# Recognition of an AbrB/MazE/SpoVT family protein by an antibody Fv

The starting design was an antibody Fv modelled against the N-terminal region of an AbrB/MazE/SpoVT family DNA-binding domain-containing protein from Metabacillus idriensis. All structures and binding effects described here were computed, not measured.

Target sequence: MLRFIKEVKLRKNGQILIPSEVRNEFNLKIGNIVKILSEDNSIILTKDKDLKLENESVISQRGSVSIPIEIRKIKKLSENMIFQMGVDKDRKRIYLVPKL

Starting design: VH: QVQLQQPGADLVRPGVSVKLSCKASGYTFTSYYMNWVKQRPGQGLEWIGMIDPYSGKTRLSQKFKDKATLTVDKSSSTAYMQLSSPTSEDSAVYYCAREDSKIGGMDYWGQGTLVTVSA VL: DIVLTQSPASLTVSLGQRATISCRASKSVYLLFDDFFEWYQQKPGQPPKLLIYRASKLASGIPARFSGSGSRTDFTLTINPVEADDVATYYCQQDKDFIATFGGGTKLEIK

In silico complex, binder last:
């Protein structure tokens, strides 16, 4: 089940910080690879290995992931855009929904 | 304009399963969780369970896992709770209540259905 | 299941005074960034009405004389000043891990 928990900001270098509380809950470590999906009006972060041909990002030393430029162009994402971050622990997915 | 419409009363014979309805209007039915809450006369609130109308996935209180079954009909924006094998202990008001995942609380409630299980 | 213990079971206050209702959880309801904890008001013959969500946030349309405080296991609903319209039963609730429980309720009466 999905639960929205925090607002996060798109940084100018196309990165989103995954807060340490969320990383710990999802067992996401520095250097891990996450898949980046685009569904409806959401961006999804997941470690699901069954997803082929999806964009990937490495969790940086600061706990950030890069949103692929192609997704940023398609979703018309800009610097300082605010997302509502949601979590679905059963599906092991993190959701980013643009805040109006 | 959010509304959760429930029948006011239902008279039930012991042992005969009953299916309570909750018709939602004024919002996107599949975007909010639906909760069910029991209240016996003069008593407190008991949470029965919840359903995600989008996926049909449920969570049930341990007390009610063998008593209640939660379902939805997306096409009619209606949530259902079936009580199996009713006894006098099941005589109560049953509320449906909408939950917003951003809030985490039940922000809109039906008026409740009074279920009376007669001897 | 997380047990919620409300106190007092009932209280009587004068108009214009402060009412304070406590709720204690058997286990922390804090997860990630918030306490998943709510307060409800119920008047006779009516469904419950959401007052406070995430322990301290005021629900839409609720007057600012209602406030919530506390964290983890110890929570307080404060009504200040109490008005005649506040005669009701108040319930706390937690829904951490999507398994909800309610407190036993607190009846508020006006003297």
């Amino acid at each position: 089940m999905l639960r929205f928990i925090k607002e996060v900001k798109l940084r100018k270098n196309g990165q989103i910080l995954i807060p340490s509380e969320v990383r710990n809950e999802f067992n996401l470590k520095i250097g891990n690879i996450v898949k980046i999906l685009s569904e409806d009006n959401s961006i999804i972060l997941t470690k699901d290995k069954d997803l082929k041909l999806e964009n990937e990002s490495v969790i940086s030393q600061r706990g950030s992931v890069s949103i692929p430029i192609e997704i940023r162009k398609i979703k018309k994402l800009s610097e300082n855009m605010i997302f509502q971050m949601g979590v679905d622990k059963d599906r092991k997915r993190i959701y980013l929904v643009p805040k109006l | 304009q959010v509304q959760l419409q429930q029948p006011g009363a239902d008279l039930v014979r012991p042992g005969v399963s009953v299916k309570l309805s909750c018709k939602a209007s004024g919002y996107t039915f599949t975007s909010y969780y639906m909760n069910w809450v029991k209240q016996r006369p003069g008593q407190g609130l008991e949470w029965i369970g919840m359903i995600d109308p989008y996926s049909g996935k449920t969570r049930l209180s341990q007390k009610f896992k063998d008593k209640a079954t939660l379902t939805v009909d997306k096409s009619s924006s209606t949530a259902y709770m079936q009580l199996s094998s009713p006894t006098s202990e099941d005589s109560a008001v049953y509320y449906c209540a909408r939950e917003d995942s951003k809030i985490g609380g039940m922000d809109y409630w039906g008026q409740g259905t009074l279920v009376t299980v007669s001897a | 299941d997380i047990v919620l213990t409300q106190s007092p079971a009932s209280l009587t206050v004068s108009l214009g005074q402060r009412a304070t209702i406590s709720c204690r959880a058997s286990k922390s309801v804090y997860l990630l960034f918030d306490d998943f904890f709510e307060w409800y008001q119920q008047k006779p013959g009516q469904p419950p009405k959401l007052l406070i969500y995430r322990a301290s946030k005021l629900a839409s349309g609720i007057p600012a004389r209602f406030s919530g405080s506390g964290s983890r296991t110890d929570f307080t609903l404060t009504i200040n000043p109490v008005e005649a319209d506040d005669v009701a039963t108040y319930y706390c609730q937690q829904d951490k891990d999507f398994i909800a429980t309610f407190g036993g309720g607190t009846k508020l009466e006006i003297k």

Numbering runs sequentially along each chain. Antibody residues are marked heavy or light, and the others belong to the target.

Heavy Tyr33, Met50 and Arg59 gathered around target Met1, while heavy Lys57 and Arg59 formed salt bridges with Asp90. Heavy Lys102 rested against Phe4 and Gln84. Light Phe36, Asp95 and Phe98 surrounded Arg3 in the target's first strand, and light Leu32 and Phe33 lay across Ile5 and the helix carrying Glu21 and Val22. Each trial altered the parent sequence, meaning the best design up to that point.

Trial 1. Light L32Y and F33N were made together in CDR-L1. Both original residues touched Ile5, Glu21 and Val22, with the leucine also reaching Glu25 and the phenylalanine Lys6 and Pro19. Predicted affinity fell sharply, and the changes were dropped. No reliable binding arrangement emerged. Crowding by tyrosine or loss of the phenyl ring's nonpolar surface could have been responsible, but the two effects were not separated.

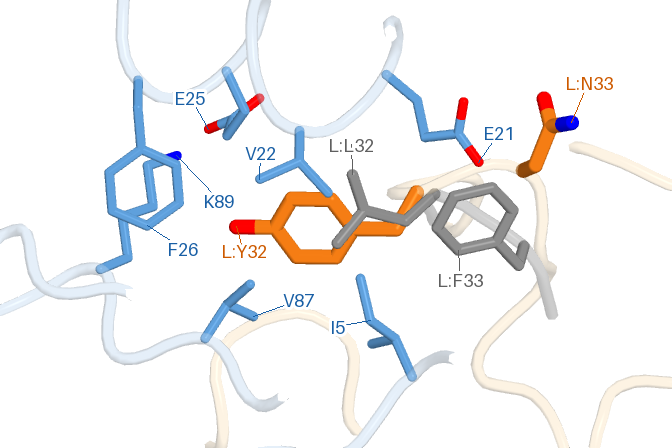
Light L32Y and F33N near Ile5, Glu21, Val22 and Glu25, with old side chains gray, new ones orange and target residues blue. Dashes in these pictures mark polar contacts in a single prediction; the text counts only contacts that most of the models share.

Trial 2. Heavy R59L was combined with light F36Y. The arginine had lain against Met1 and paired with Asp90, and the phenylalanine had rested on Arg3. The variant ranked far lower and could not be placed on the target with confidence. Leucine cannot form a salt bridge, and the added tyrosine hydroxyl may have fitted poorly, so either change could have contributed.

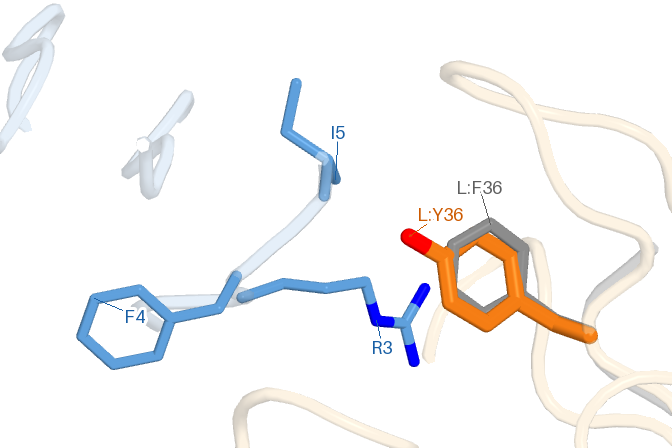
Light F36Y, overlaid on the parent pose, with target Arg3, Phe4 and Ile5.

Trial 3. Light F98N put a small amide in place of the CDR-L3 ring that contacted Met1 and Arg3. This design was predicted to bind much worse. Its contacts were uncertain, but asparagine probably offered too little surface to cover those long target side chains.

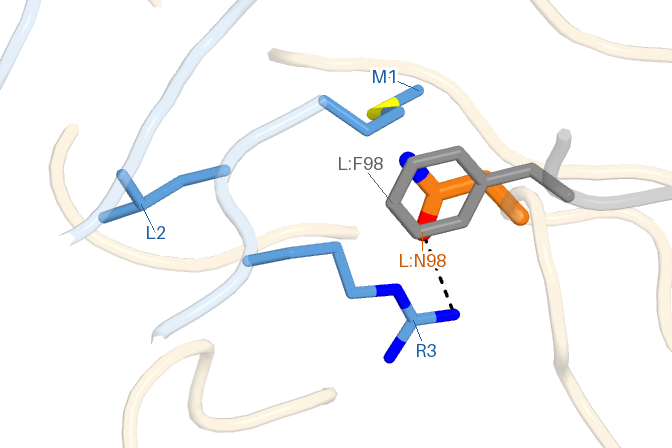
Light F98N beside target Met1, Leu2 and Arg3.

Trial 4. Light F36I exchanged the ring against Arg3 for a branched aliphatic group. The predicted effect was strongly negative, and the complex was poorly defined. An aromatic face can attract arginine through a cation–π interaction, which isoleucine cannot supply, and this may have mattered here.

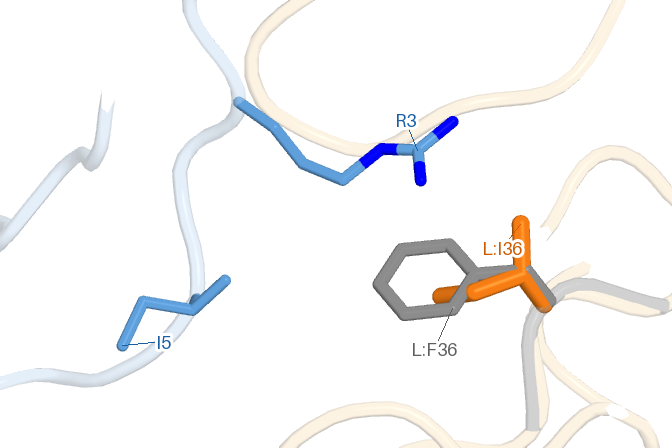
Light F36I, overlaid on the parent pose, with target Arg3 and Ile5.

Trial 5. Heavy K57L replaced the CDR-H2 lysine that paired with Asp90. Predicted affinity fell steeply, leaving no dependable model of the interface. The likely cause was the missing positive charge, for which neighbouring heavy Arg59 apparently could not compensate.

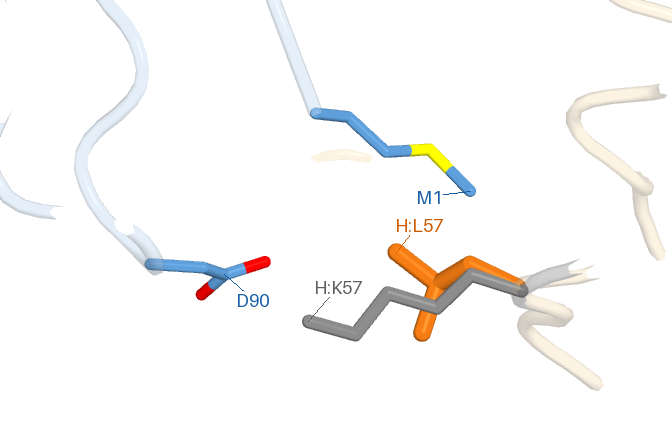
Heavy K57L, set on the parent pose, near target Met1 and Asp90.

Trial 6. Light F36L placed leucine where the phenyl ring met Arg3. The design ranked far below the parent sequence, with its position on the target unresolved. Since leucine fared like isoleucine, hydrophobicity alone seemed insufficient, and the flat aromatic ring was probably what suited the arginine.

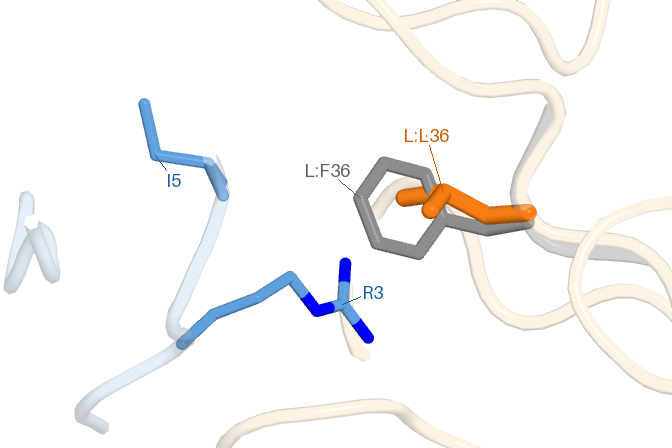
Light F36L, set on the parent pose, near target Arg3 and Ile5.

Trial 7. Light F33W enlarged the ring lying among Ile5, Lys6, Pro19, Glu21 and Val22. The variant was predicted to bind far worse. No trustworthy structure showed why, although the indole may have been too large for the space between strand and helix.

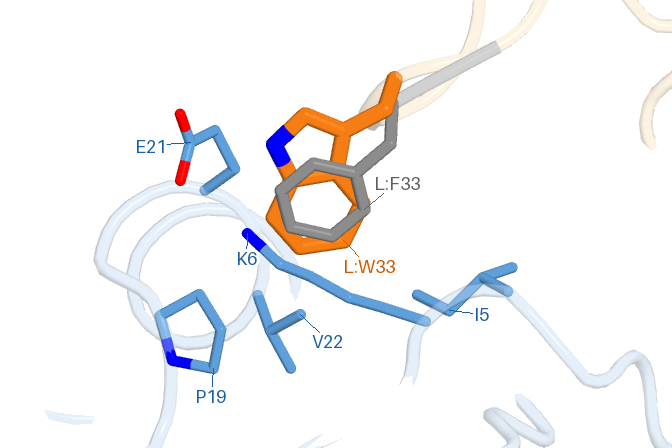
Light F33W among target Ile5, Lys6, Pro19, Glu21 and Val22.

Trial 8. Heavy R59Y substituted a neutral aromatic residue for the arginine touching Met1 and Asp90. The predicted effect was large and negative, and the new contacts could not be established. Tyrosine might still have covered methionine, but like the leucine in trial 2 it lacked the charge to pair with aspartate, a plausible reason for the loss.

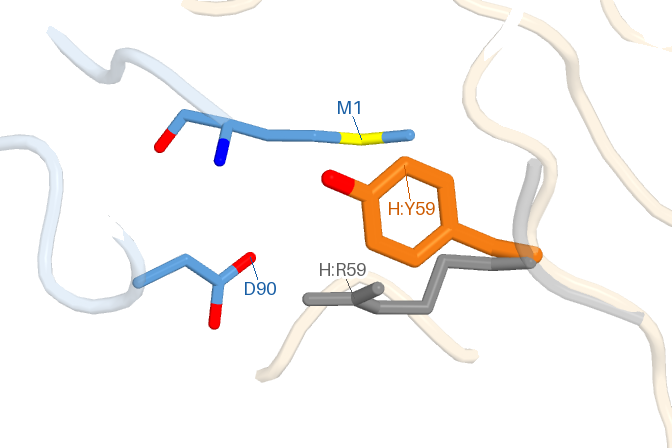
Heavy R59Y, overlaid on the parent pose, with target Met1 and Asp90.

Trial 9. Light K96Y altered a CDR-L3 lysine that only grazed Arg3. Predicted affinity fell a long way, and the starting design remained the parent sequence. The variant had no convincing placement, and the lysine's slight contact did not explain so large an effect.

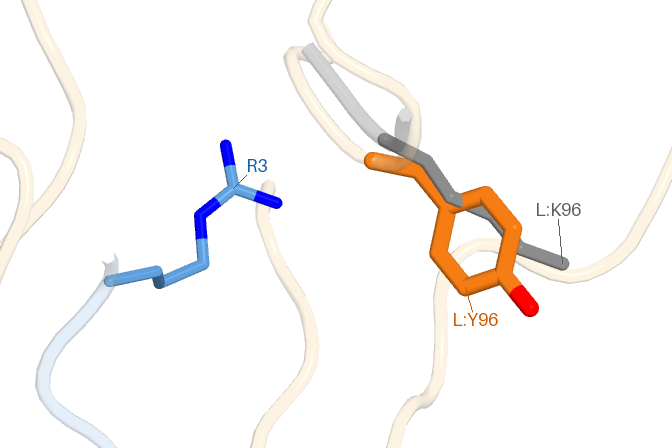
Light K96Y, set on the parent pose, beside target Arg3.

Trial 10. Light D34N converted a CDR-L1 carboxylate, in marginal contact with Ile5, to an amide. The design ranked higher and became the parent sequence. The asparagine formed a hydrogen bond to the Ile5 backbone, while light Phe33 lost its contact with Val22. Unlike charged aspartate, asparagine has a side chain that can donate a hydrogen bond, which probably suited the target strand.

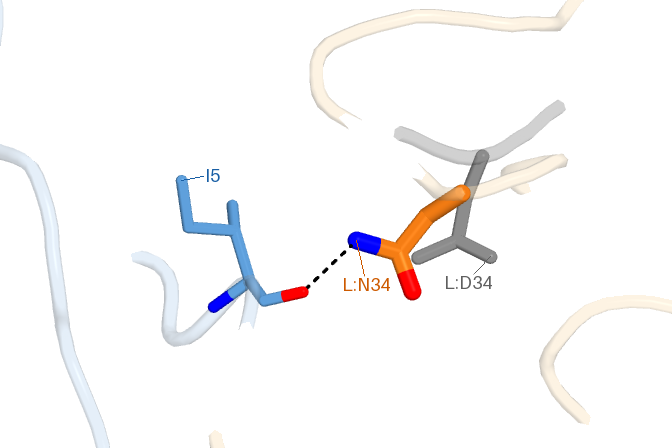
Light D34N next to target Ile5.

Trial 11. Heavy Y33M replaced the CDR-H1 tyrosine that was hydrogen-bonded to the Leu2 backbone. The variant was predicted to bind much worse and was set aside. Its geometry was uncertain, but flexible methionine presumably could not stand in for a hydroxyl held on a rigid ring.

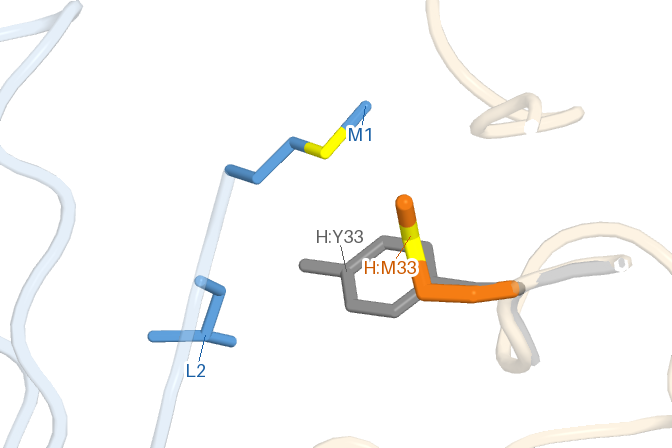
Heavy Y33M, overlaid on the parent pose, with target Met1 and Leu2.

Trial 12. Heavy K102Y introduced a ring into CDR-H3, where the lysine leaned on Phe4. Predicted affinity rose, and the change was kept. Tyrosine lay against both Phe4 and Gln84, and heavy Ser101 gained a backbone-to-backbone hydrogen bond with Phe4. The broader side chain may have seated the loop more closely along the target strand.

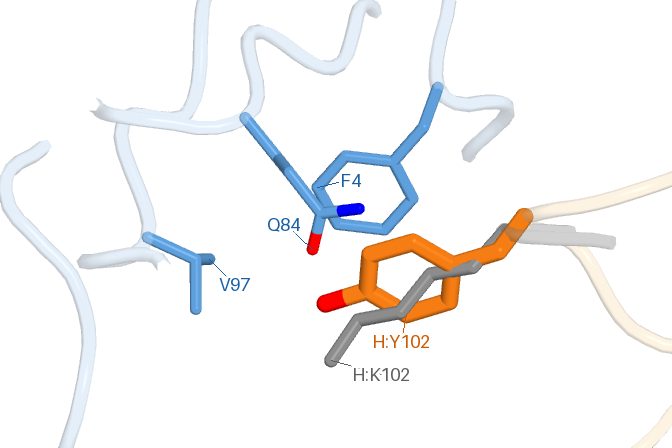
Heavy K102Y with target Phe4, Gln84 and Val97.

Trial 13. Heavy Y102V was paired with light D95T. The tyrosine had covered Phe4 and Gln84, and the aspartate had held Arg3 through a salt bridge and a backbone hydrogen bond. The pair ranked lower and was not retained. Valine reached Phe4 but not Gln84. Threonine kept the backbone bond but made an ordinary hydrogen bond in place of the salt bridge, and light Lys96 lost a backbone hydrogen bond to Arg3. Reduced packing, weaker charge pairing or both could have accounted for the decline.

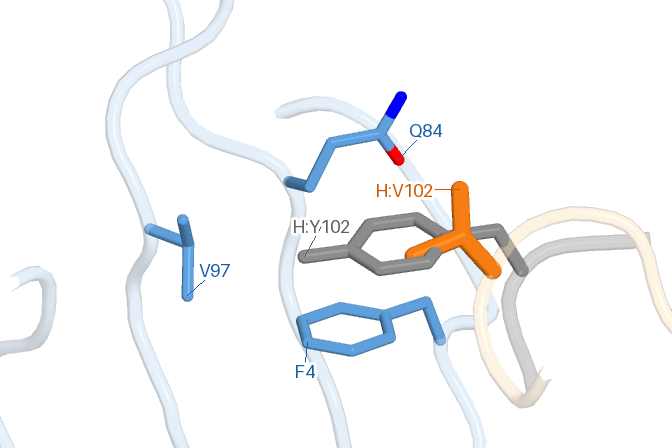
Heavy Y102V with target Phe4, Gln84 and Val97.

Trial 14. Heavy S101P accompanied light L31D. The serine had been bonded to Phe4 through their main chains, whereas the leucine had only brushed Glu25. The predicted effect was positive, and both changes entered the parent sequence. Proline preserved the hydrogen bond and added packing against Phe4. The aspartate formed a salt bridge with Lys89, although it also lay near the like-charged Glu25, and the backbone bond from light Lys96 to Arg3 was lost. A stiffer loop or the new ion pair may have outweighed these costs, but neither change was tested alone.

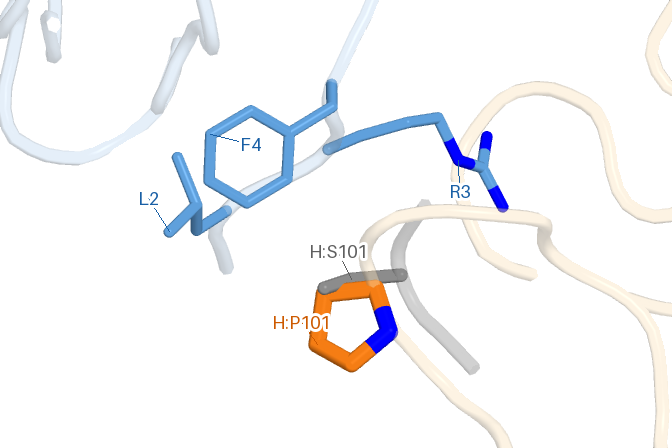
Heavy S101P alongside target Leu2, Arg3 and Phe4.

Trial 15. Heavy Y102W and G104S were both made in CDR-H3, where the tyrosine touched Phe4 and Gln84 and the glycine had no consistent partner. This design was predicted to bind better and was carried forward. Tryptophan kept those contacts and extended to Leu2, Met85, Gly86, Tyr95 and Val97, while serine scarcely reached Arg3. Heavy Pro101 shifted its packing from Phe4 to Leu2, light Arg54 settled against Phe4, and light Leu32 lost contact with Val22 and Glu25. The indole's wider coverage seemed the likelier source of the gain, although an effect of serine on loop shape could not be excluded.

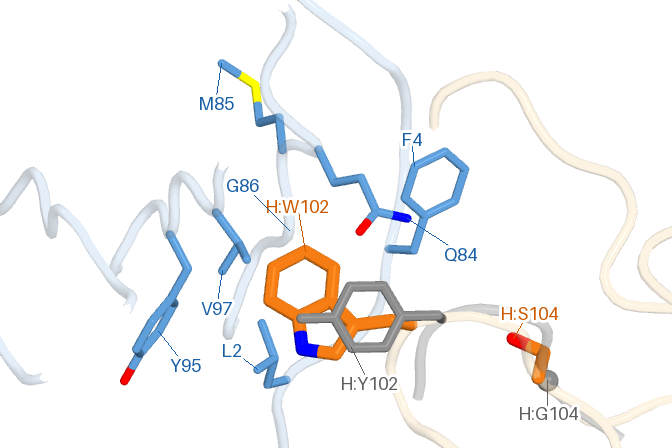
Heavy Y102W and G104S with target Leu2, Phe4, Gln84, Met85, Gly86, Tyr95 and Val97.

Trial 16. Light D97W put a bulky ring in place of a CDR-L3 aspartate that hardly touched Arg3. Predicted affinity fell, so the parent sequence stood. The tryptophan contacted Arg3, Val87 and Lys89, heavy Asp52 met Met1, and light Leu32 regained Val22. However, heavy Pro101 lost Leu2, heavy Trp102 lost Met85, and light Arg54 came close to the similarly charged Arg3. The added packing may have been outweighed by disturbance of CDR-H3 and a poorer charge balance around Arg3.

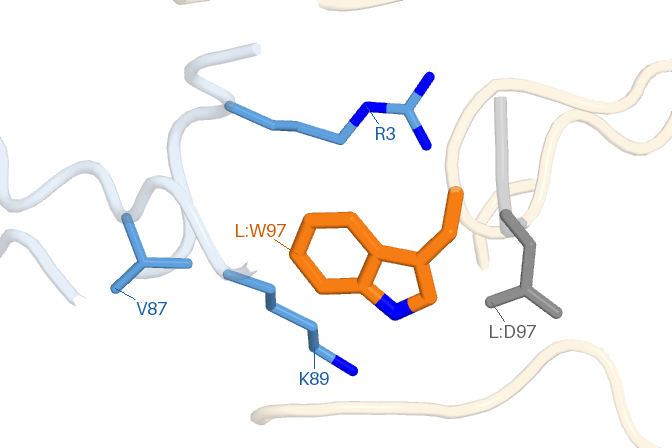
Light D97W near target Arg3, Val87 and Lys89.

The best design was that of trial 15, carrying heavy S101P, K102W and G104S with light L31D and D34N. It ranked far higher than the starting design, and its interface was predicted with confidence.

Final design: VH: QVQLQQPGADLVRPGVSVKLSCKASGYTFTSYYMNWVKQRPGQGLEWIGMIDPYSGKTRLSQKFKDKATLTVDKSSSTAYMQLSSPTSEDSAVYYCAREDPWISGMDYWGQGTLVTVSA VL: DIVLTQSPASLTVSLGQRATISCRASKSVYDLFNDFFEWYQQKPGQPPKLLIYRASKLASGIPARFSGSGSRTDFTLTINPVEADDVATYYCQQDKDFIATFGGGTKLEIK

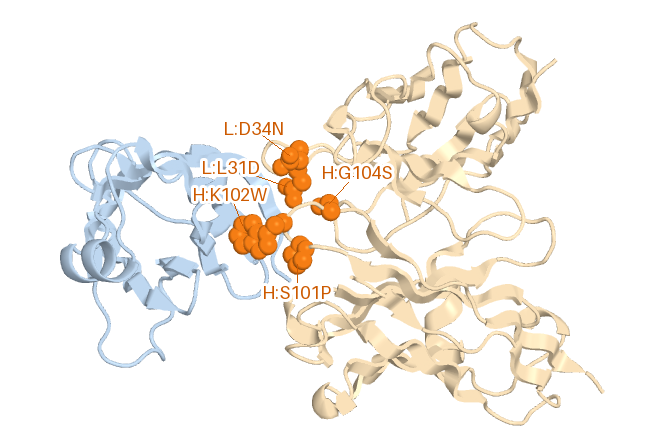
The final complex, with the target pale blue, the antibody pale orange and side chains that differ from the start as orange spheres.

Taken together, the predictions favored a binder that enclosed the target's N-terminal side chains and hydrogen-bonded to their backbone. Around Met1 and Arg3, this meant phenylalanine at light 36 and 98 and, less certainly, aspartate at light 95. Along the backbone, heavy Tyr33 engaged Leu2, the main chain of heavy 101 engaged Phe4, and light Asn34 engaged Ile5. Positive side chains at heavy 57 and 59 suited Asp90, and a large aromatic residue at heavy 102 suited the patch around Phe4 and Gln84. Tryptophan there, heavy Pro101, heavy Ser104 and light Asp31 each had support only from paired changes.

The predictions disfavored aliphatic or small polar replacements for the rings beside Arg3, loss of positive charge opposite Asp90, and removal of the tyrosine at heavy 33. Aromatic bulk was favored only in the right place: tryptophan at light 33 or 97 and tyrosine at light 96 all lowered predicted affinity, at light 97 despite the contacts it added.